# Side-chain requirements for a minibinder against a Tamlana DUF2383 protein

The target site on the DUF2383 domain-containing protein from Tamlana is a helical surface where aromatic and aliphatic side chains lie among polar and charged ones. The chemical problem is to cover this mixed surface closely while compensating any polar group that loses its surrounding water. The binder examined here is a helical miniprotein of 63 residues. All structures and outcomes are model predictions, untested by experiment.

Target sequence: MKNSPEITAHLNKLLTLNFNTERAFINTAEAIESDSVAKFLRLISHDRSQFIKALDSAIRDQGSVPEYPEVTVPLTIGYGLNEILKNIKASNNEEFIFTEIGKIQMMDIERYQAVINKFDFSEKLESTLKKQKENLVMTLYAINVYKDSCSRNKIAV

Starting binder: MTVEEFNEMLRAQGKLNIPKHIKQFSDFIKELQEDPDIDLDDDDIMDITISAYPVMREMLEAQ

The predicted pose of the binder on its target:
């Protein structure tokens, strides 16, 4: 069914945000000192790749062609990643790093909610978008668990 | 804005229902950290989180 350029535009925006956030998590995982944190970041980045695949399929079902960001566009400038990588080099402050990752995650959840609210999607597509958003909320809680752990361990008695 | 404040804002809009098992996991970790007989460092918390994550994902998808 080929019918709504506006719906397709918003699906492509969601595809782009997942692509950018996946790259941010992978780049952070490659730079961070903790192997456990790197493993967690790769775990949650994999979910983003699955979301991209589902969005790609949904855009094609609309009769359109998915639009992927240029890989050469520097993520380090535009997405908070530059600040994360600077912090890793300087102090490896995992609380700060996870605060910034949490901000990225919250921004993505807000964008999903805005898109879900804007259109009456098919039942299948709406379910897909809502399930992806629910996963993002779950992941935000996991991010927060670790961030709070870092805060507790810094507080000397 | 904290994560909990953010999620409460979305819940108040009627747009978000946080699955109970995700909040229970977070609360459980907090209880462990407050127990003086339990000594968990950040790596321990991360390892527990990594182990729980696939289970939480499966429970979410089953709903």

Each mutant is made from, and compared with, the best design so far. Substitutions always refer to the binder and are carried forward only where stated.

## Where helices 2 and 3 meet the target

Met46Trp replaces a helix 3 methionine that lies against target Ser36, Val37, Phe40, Phe98 and Tyr146. Incorporating it is predicted to reduce affinity. The mutant cannot be placed reliably on the target, so its contacts are unknown, but a rigid indole may be too large for this enclosed position.

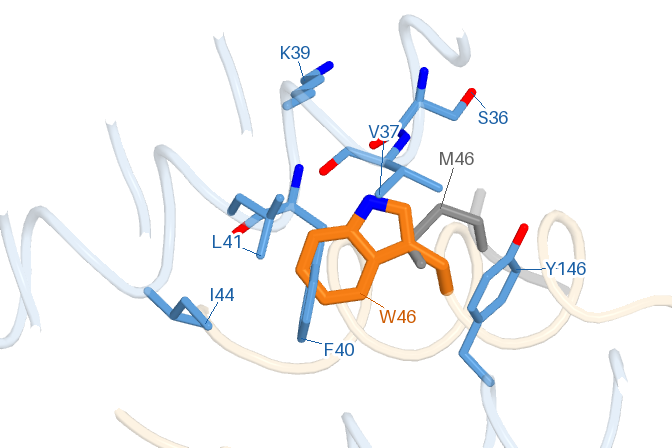
Met46Trp is overlaid on the earlier pose, with the old side chain gray, the new one orange and target residues, including Val37, Phe40 and Tyr146, blue. Here and below, any dashes link polar atoms that lie close in one sampled model; only those that persist from model to model count as bonds in the text.

Ile45Asn alters the adjacent residue, which rests on target Ser149. Should the binder carry it, affinity is expected to fall. No dependable complex emerges. Asparagine is more polar than isoleucine and less suited to a helix, and either property could be responsible.

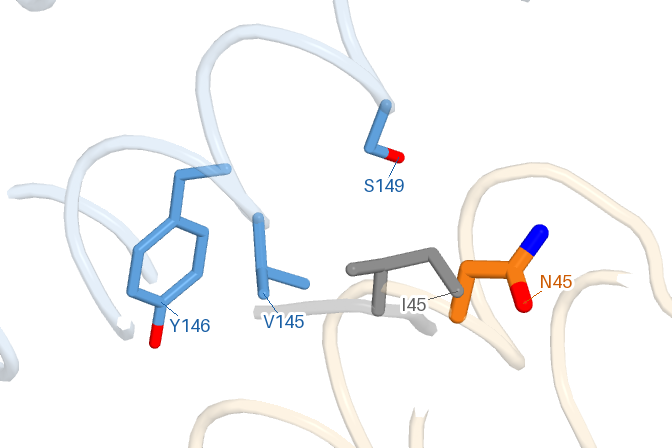
Ile45Asn is shown with target Val145, Tyr146 and Ser149.

In helix 2, Ser26Val replaces a serine that only grazes target Tyr141 and Val145. The mutant gives a predicted affinity gain and is carried forward. Valine settles against Tyr141, while hydrogen bonds to target Arg152 and Ser36 disappear elsewhere. The added nonpolar contact may help, at least with the present neighbouring residues.

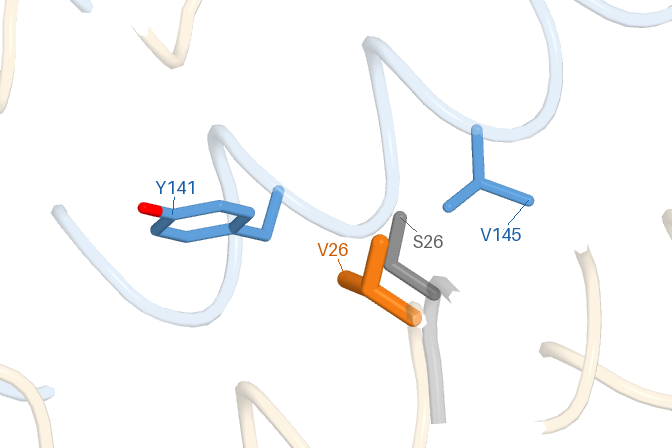
Ser26Val is shown with target Tyr141 and Val145.

## Around target Val137 and Met138

Tyr53Lys removes a helix 3 ring that contacts target Leu43, Ile44, Asp47, Met138 and Thr139, with hydrogen bonds to Asp47 and Thr139. Incorporating lysine is predicted to reduce affinity sharply, and no reliable binding mode remains. Although lysine could in principle pair with the aspartate, it probably cannot reproduce the combination of broad packing and directed hydrogen bonding.

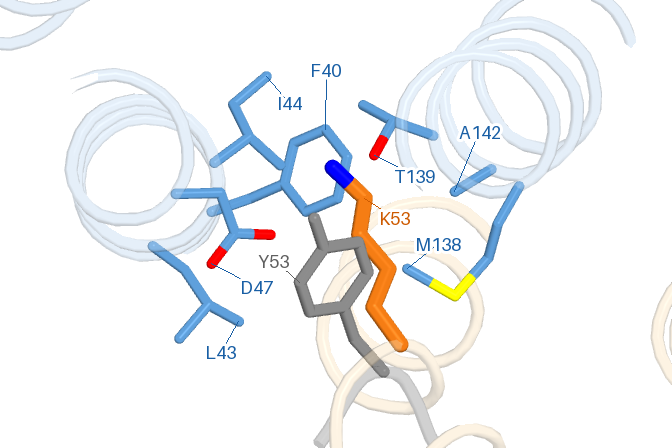
Tyr53Lys is overlaid on the earlier pose beside target Leu43, Ile44, Asp47, Met138 and Thr139.

Further along that helix, Leu60Gln changes a leucine lying against target Glu134 and Met138. Should the binder carry glutamine here, its computed affinity falls steeply. Glutamine keeps both contacts and adds a hydrogen bond to the Glu134 backbone, although binder Lys15 loses its backbone hydrogen bond with target Lys133. The contacts do not readily explain so large a loss; the cost of desolvating an amide may contribute.

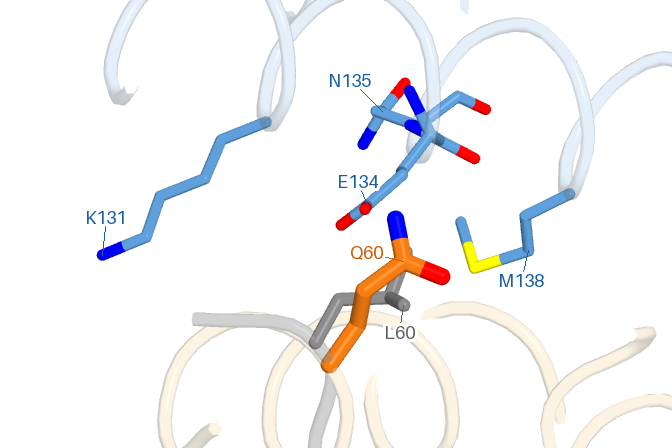
Leu60Gln is shown with target Lys131, Glu134, Asn135 and Met138.

Leu16Asp replaces a loop leucine that touches target Val137. The result is a large predicted affinity loss. The model finds no trustworthy arrangement for the pair, plausibly because a carboxylate is poorly accommodated against a hydrocarbon side chain.

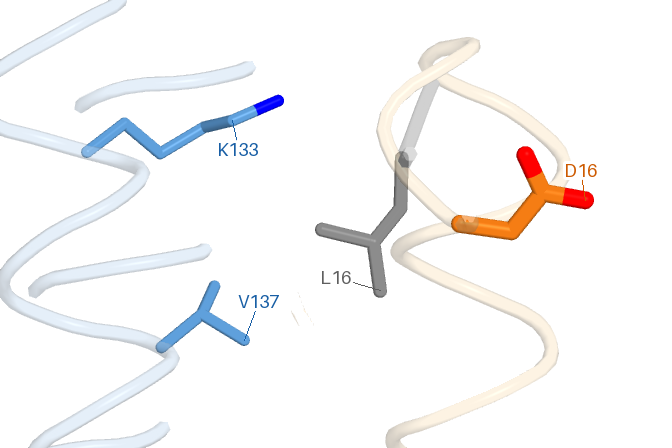
Leu16Asp is overlaid on the earlier pose beside target Lys133 and Val137.

Ile22Met changes a helix 2 residue seated on target Met138 and Tyr141. Incorporating it is predicted to boost affinity greatly, and this mutant becomes the best design so far. Methionine keeps both partners, binder Leu16 and Ile18 gain contact with Met138, and Ile18 also reaches target Val137, while helix 1 gives up some packing. An unbranched, flexible side chain may let this region settle more closely.

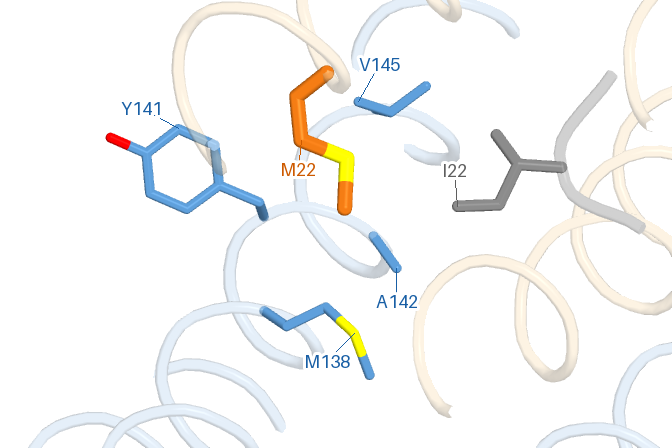
Ile22Met is shown with target Met138, Tyr141, Ala142 and Val145, with the old binder overlaid on the new pose.

## Target Val145 and the helix bearing Ser36

Phe25Leu and Asp47Glu are made together. Binder Phe25 rests on target Val145, and binder Asp47 at this stage hydrogen-bonds to target Ser36. Should the binder carry both, affinity is expected to fall markedly. Neither new side chain holds a persistent contact with the target. Losing those interactions may account for the result, but the two contributions cannot be separated.

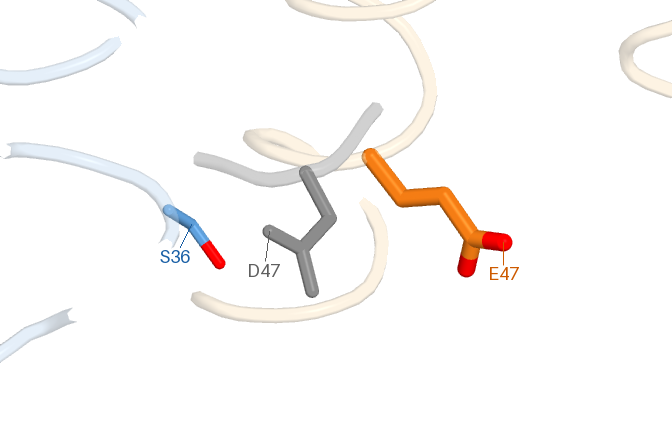
Binder Asp47Glu is shown with target Ser36.

Ile50Asn replaces a helix 3 residue that covers target Ser36, Lys39 and Phe40. This mutant shows a predicted affinity loss. Asparagine hydrogen-bonds to the Ser36 backbone and touches target Lys39, Phe40 and Leu43. The new bond apparently does not repay the cost of placing an amide against largely nonpolar surface.

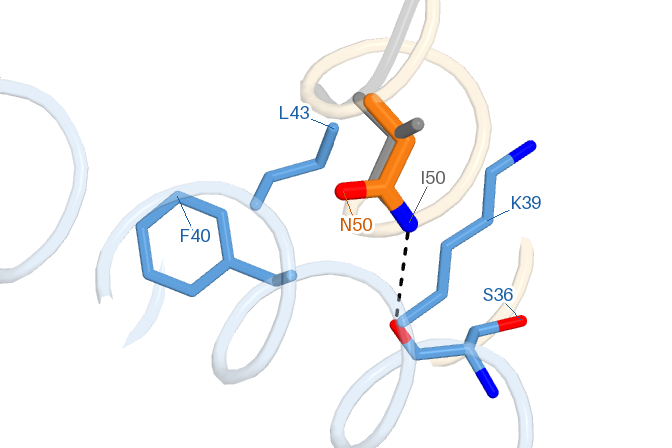
Ile50Asn is shown with target Ser36, Lys39, Phe40 and Leu43.

Phe25Leu is next paired with Pro54Ile. The phenylalanine contacts target Val145, whereas the proline, in helix 3, has no stable partner on the target. Incorporating the pair is predicted to boost affinity, and both are retained. Leu25 now maintains the Val145 contact, Ile54 reaches target Leu43, and binder Met22 and Thr49 gain contact with target Ala142. Replacing proline could regularise the helix as well as add packing, although neither substitution is tested alone.

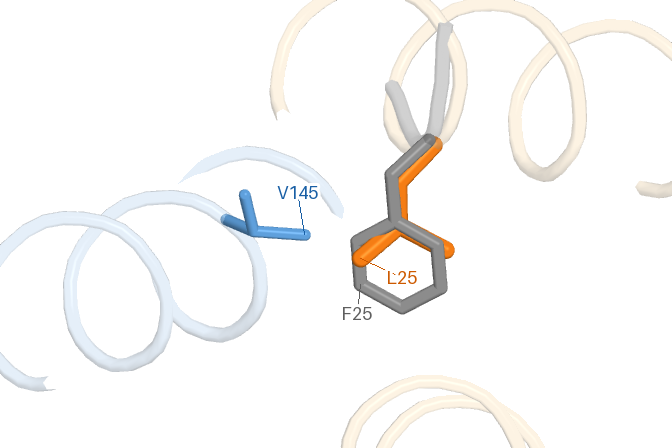
Phe25Leu is shown with target Val145.

Met46Leu alters the methionine now lying against target Ser36, Val37, Phe40 and Tyr146. Should the binder carry leucine, its predicted affinity holds steady, so methionine stays. Leucine exchanges Phe40 for target Phe98 and keeps the other partners. Set beside the tryptophan mutant, this suggests a site suited to nonpolar side chains of moderate size.

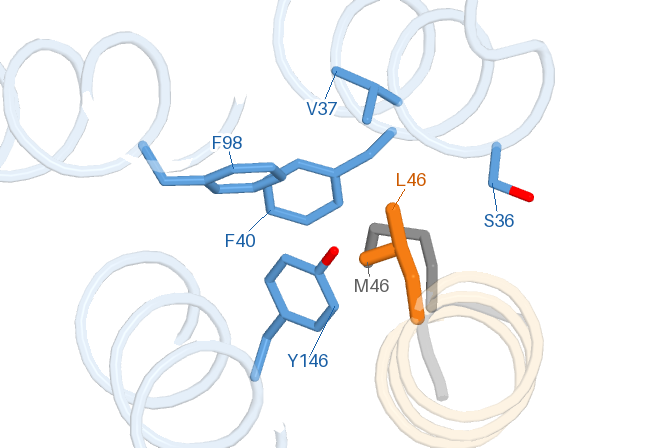
Met46Leu is shown with target Ser36, Val37, Phe40, Phe98 and Tyr146.

## The flanks of the interface and the face of helix 2

Pro19Glu replaces a proline early in helix 2 that leans on target Tyr141. The predicted affinity is on a par with that of the best design so far. Glutamate only brushes the ring, which suggests that close packing from this position is dispensable.

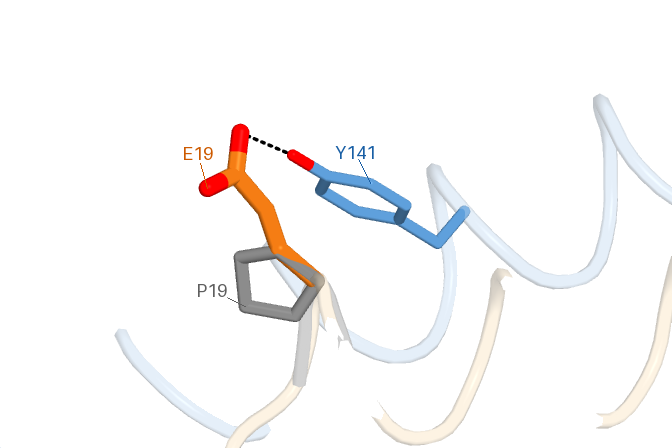
Pro19Glu is shown with target Tyr141.

Gln63Lys changes the C-terminal residue, which makes a backbone hydrogen bond with target Lys131. Incorporating it is not expected to alter affinity appreciably. The new lysine has no lasting target contact, and a bond at a presumably mobile chain end may be worth little.

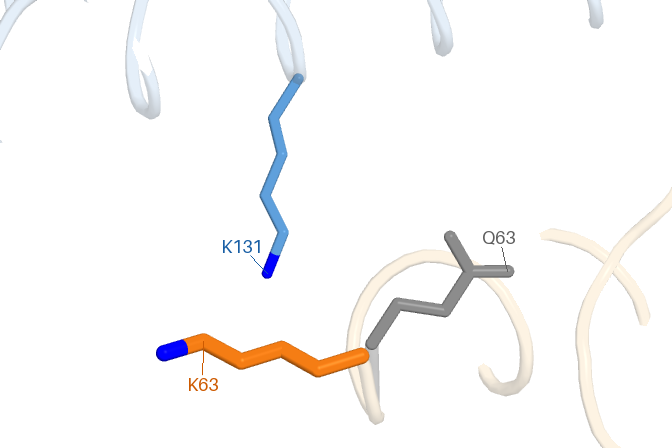
Gln63Lys is shown with target Lys131.

Asp47Thr replaces the binder aspartate that hydrogen-bonds to target Ser36. Should the binder carry threonine, modelled affinity stays about level. Threonine scarcely reaches Ser36, but binder Asp43 moves its hydrogen bond there from target Ser34, which may compensate.

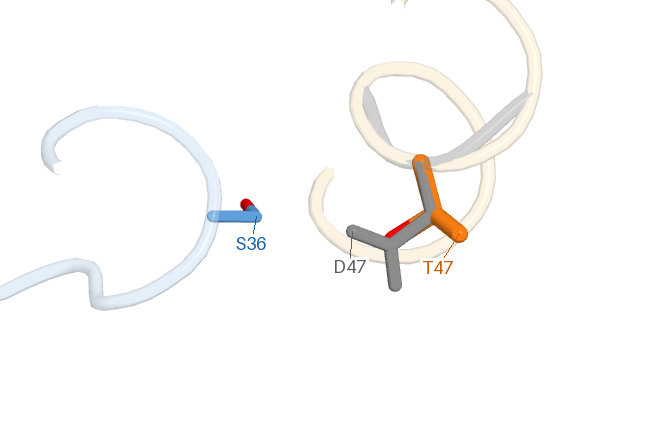
Binder Asp47Thr is shown with target Ser36.

Met22Phe puts a ring where methionine contacts target Met138, Tyr141, Ala142 and Val145. The mutant shows a large predicted affinity loss. Phenylalanine keeps all but Val145, yet the binder shifts and its Ile18 loses target Val137, Met138 and Tyr141. New contacts, including a salt bridge from binder Lys30 to target Asp148, do not make up the difference. Since methionine also outperforms isoleucine, shape and flexibility probably matter here beyond hydrophobicity alone.

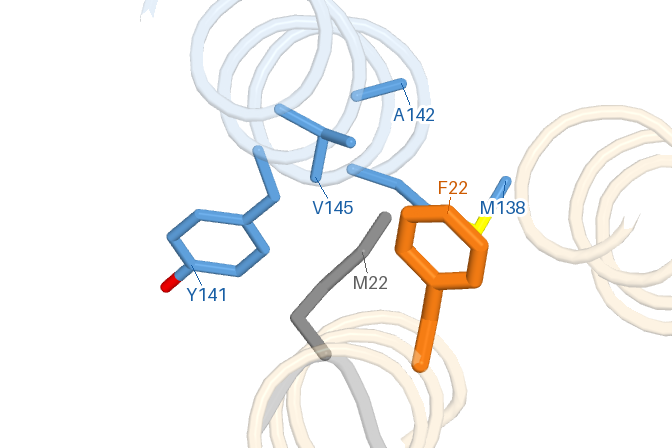
Met22Phe is shown with target Met138, Tyr141, Ala142 and Val145.

Asp47Leu again removes the binder carboxylate beside target Ser36. Incorporating it should leave affinity essentially unchanged, according to the prediction. Leucine lies against the serine, and binder Asp43 again supplies a hydrogen bond to it. The bond from binder position 47 thus seems replaceable, which leaves the earlier loss with Phe25Leu and Asp47Glu incompletely explained.

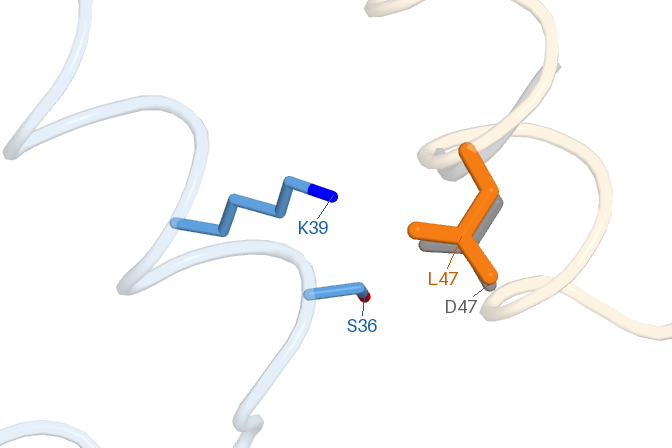
Binder Asp47Leu is shown with target Ser36 and Lys39.

Arg57Asn shortens a helix 3 residue that forms a salt bridge with target Asp47 and touches target Leu43 and Met138. Should the binder carry asparagine, affinity is predicted to hold steady. It keeps the Met138 contact and hydrogen-bonds to target Asn135, as binder Tyr53 now does too. These bonds may offset the missing ion pair.

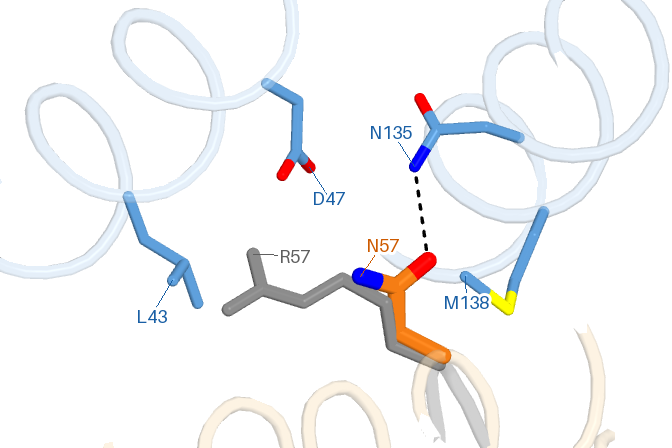
Arg57Asn is shown with target Leu43, Asp47, Asn135 and Met138.

Val26Ser restores the starting residue where valine now rests on target Val145. The outcome is approximate parity in predicted affinity, and valine is kept. Serine also contacts Val145 and makes a backbone hydrogen bond with target Arg152. The earlier advantage of valine therefore appears to depend on surroundings that have since changed.

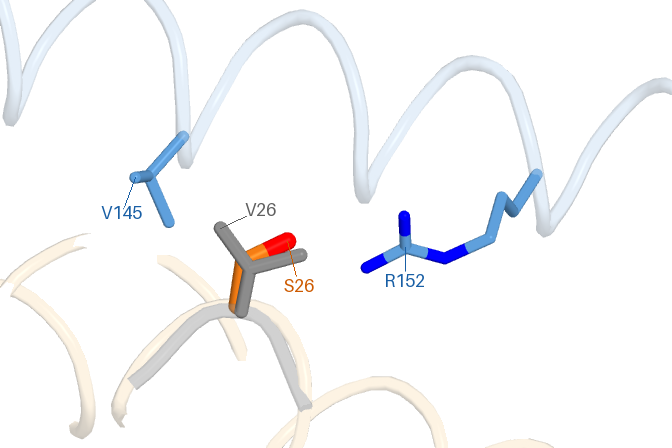
Val26Ser is shown with target Val145 and Arg152.

Ile18Arg replaces a helix 2 residue nestled among target Glu134, Val137, Met138 and Tyr141. Incorporating it is predicted to reduce affinity. Arginine forms a salt bridge with Glu134 and still touches Val137 and Met138, but loses Tyr141. The ion pair is probably worth less than the compact nonpolar fit it displaces.

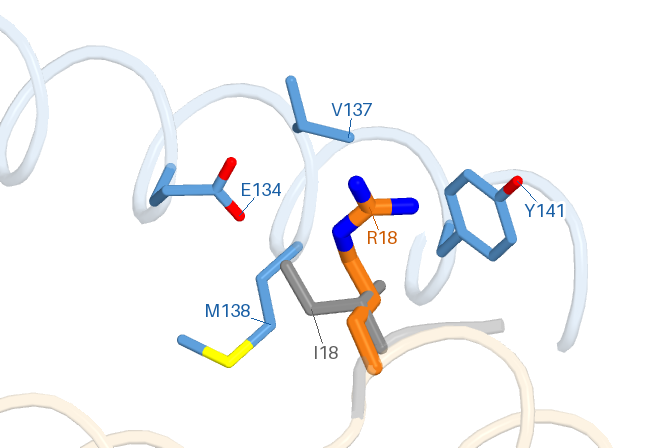
Ile18Arg is shown with target Glu134, Val137, Met138 and Tyr141.

## The interface as a whole

The best design overall combines Ile22Met, Phe25Leu, Ser26Val and Pro54Ile. Its predicted affinity is far better than that of the starting binder, and its interface is modelled with confidence.

Final binder: MTVEEFNEMLRAQGKLNIPKHMKQLVDFIKELQEDPDIDLDDDDIMDITISAYIVMREMLEAQ

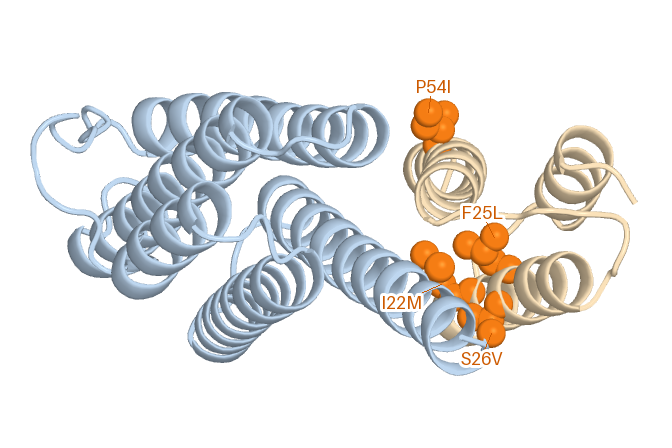
The final complex shows the target in pale blue and the binder in pale orange, with side chains that differ from the start as orange spheres.

The predictions favour a binder that covers the target's nonpolar surface with helices 2 and 3. Along target Val137, Met138, Tyr141 and Val145, they prefer methionine at binder position 22 to isoleucine or phenylalanine, and aliphatic residues at 16 and 18 to the charged ones tried. On helix 3 they favour Tyr53, which combines packing with hydrogen bonds to target Asp47 and Thr139, supported by aliphatic side chains at 45, 50 and 60 and by methionine or leucine at 46. Binder Leu25 and Ile54 are favoured as a pair, while the benefit of Val26 depends on context.

Binder positions 19, 47, 57 and 63 tolerate the single substitutions tried. The changes to avoid, on these predictions, are aromatic bulk at 22 or 46, Phe25Leu combined with Asp47Glu, and polar or charged replacements at the main packing positions, even when they bring a new hydrogen bond or salt bridge.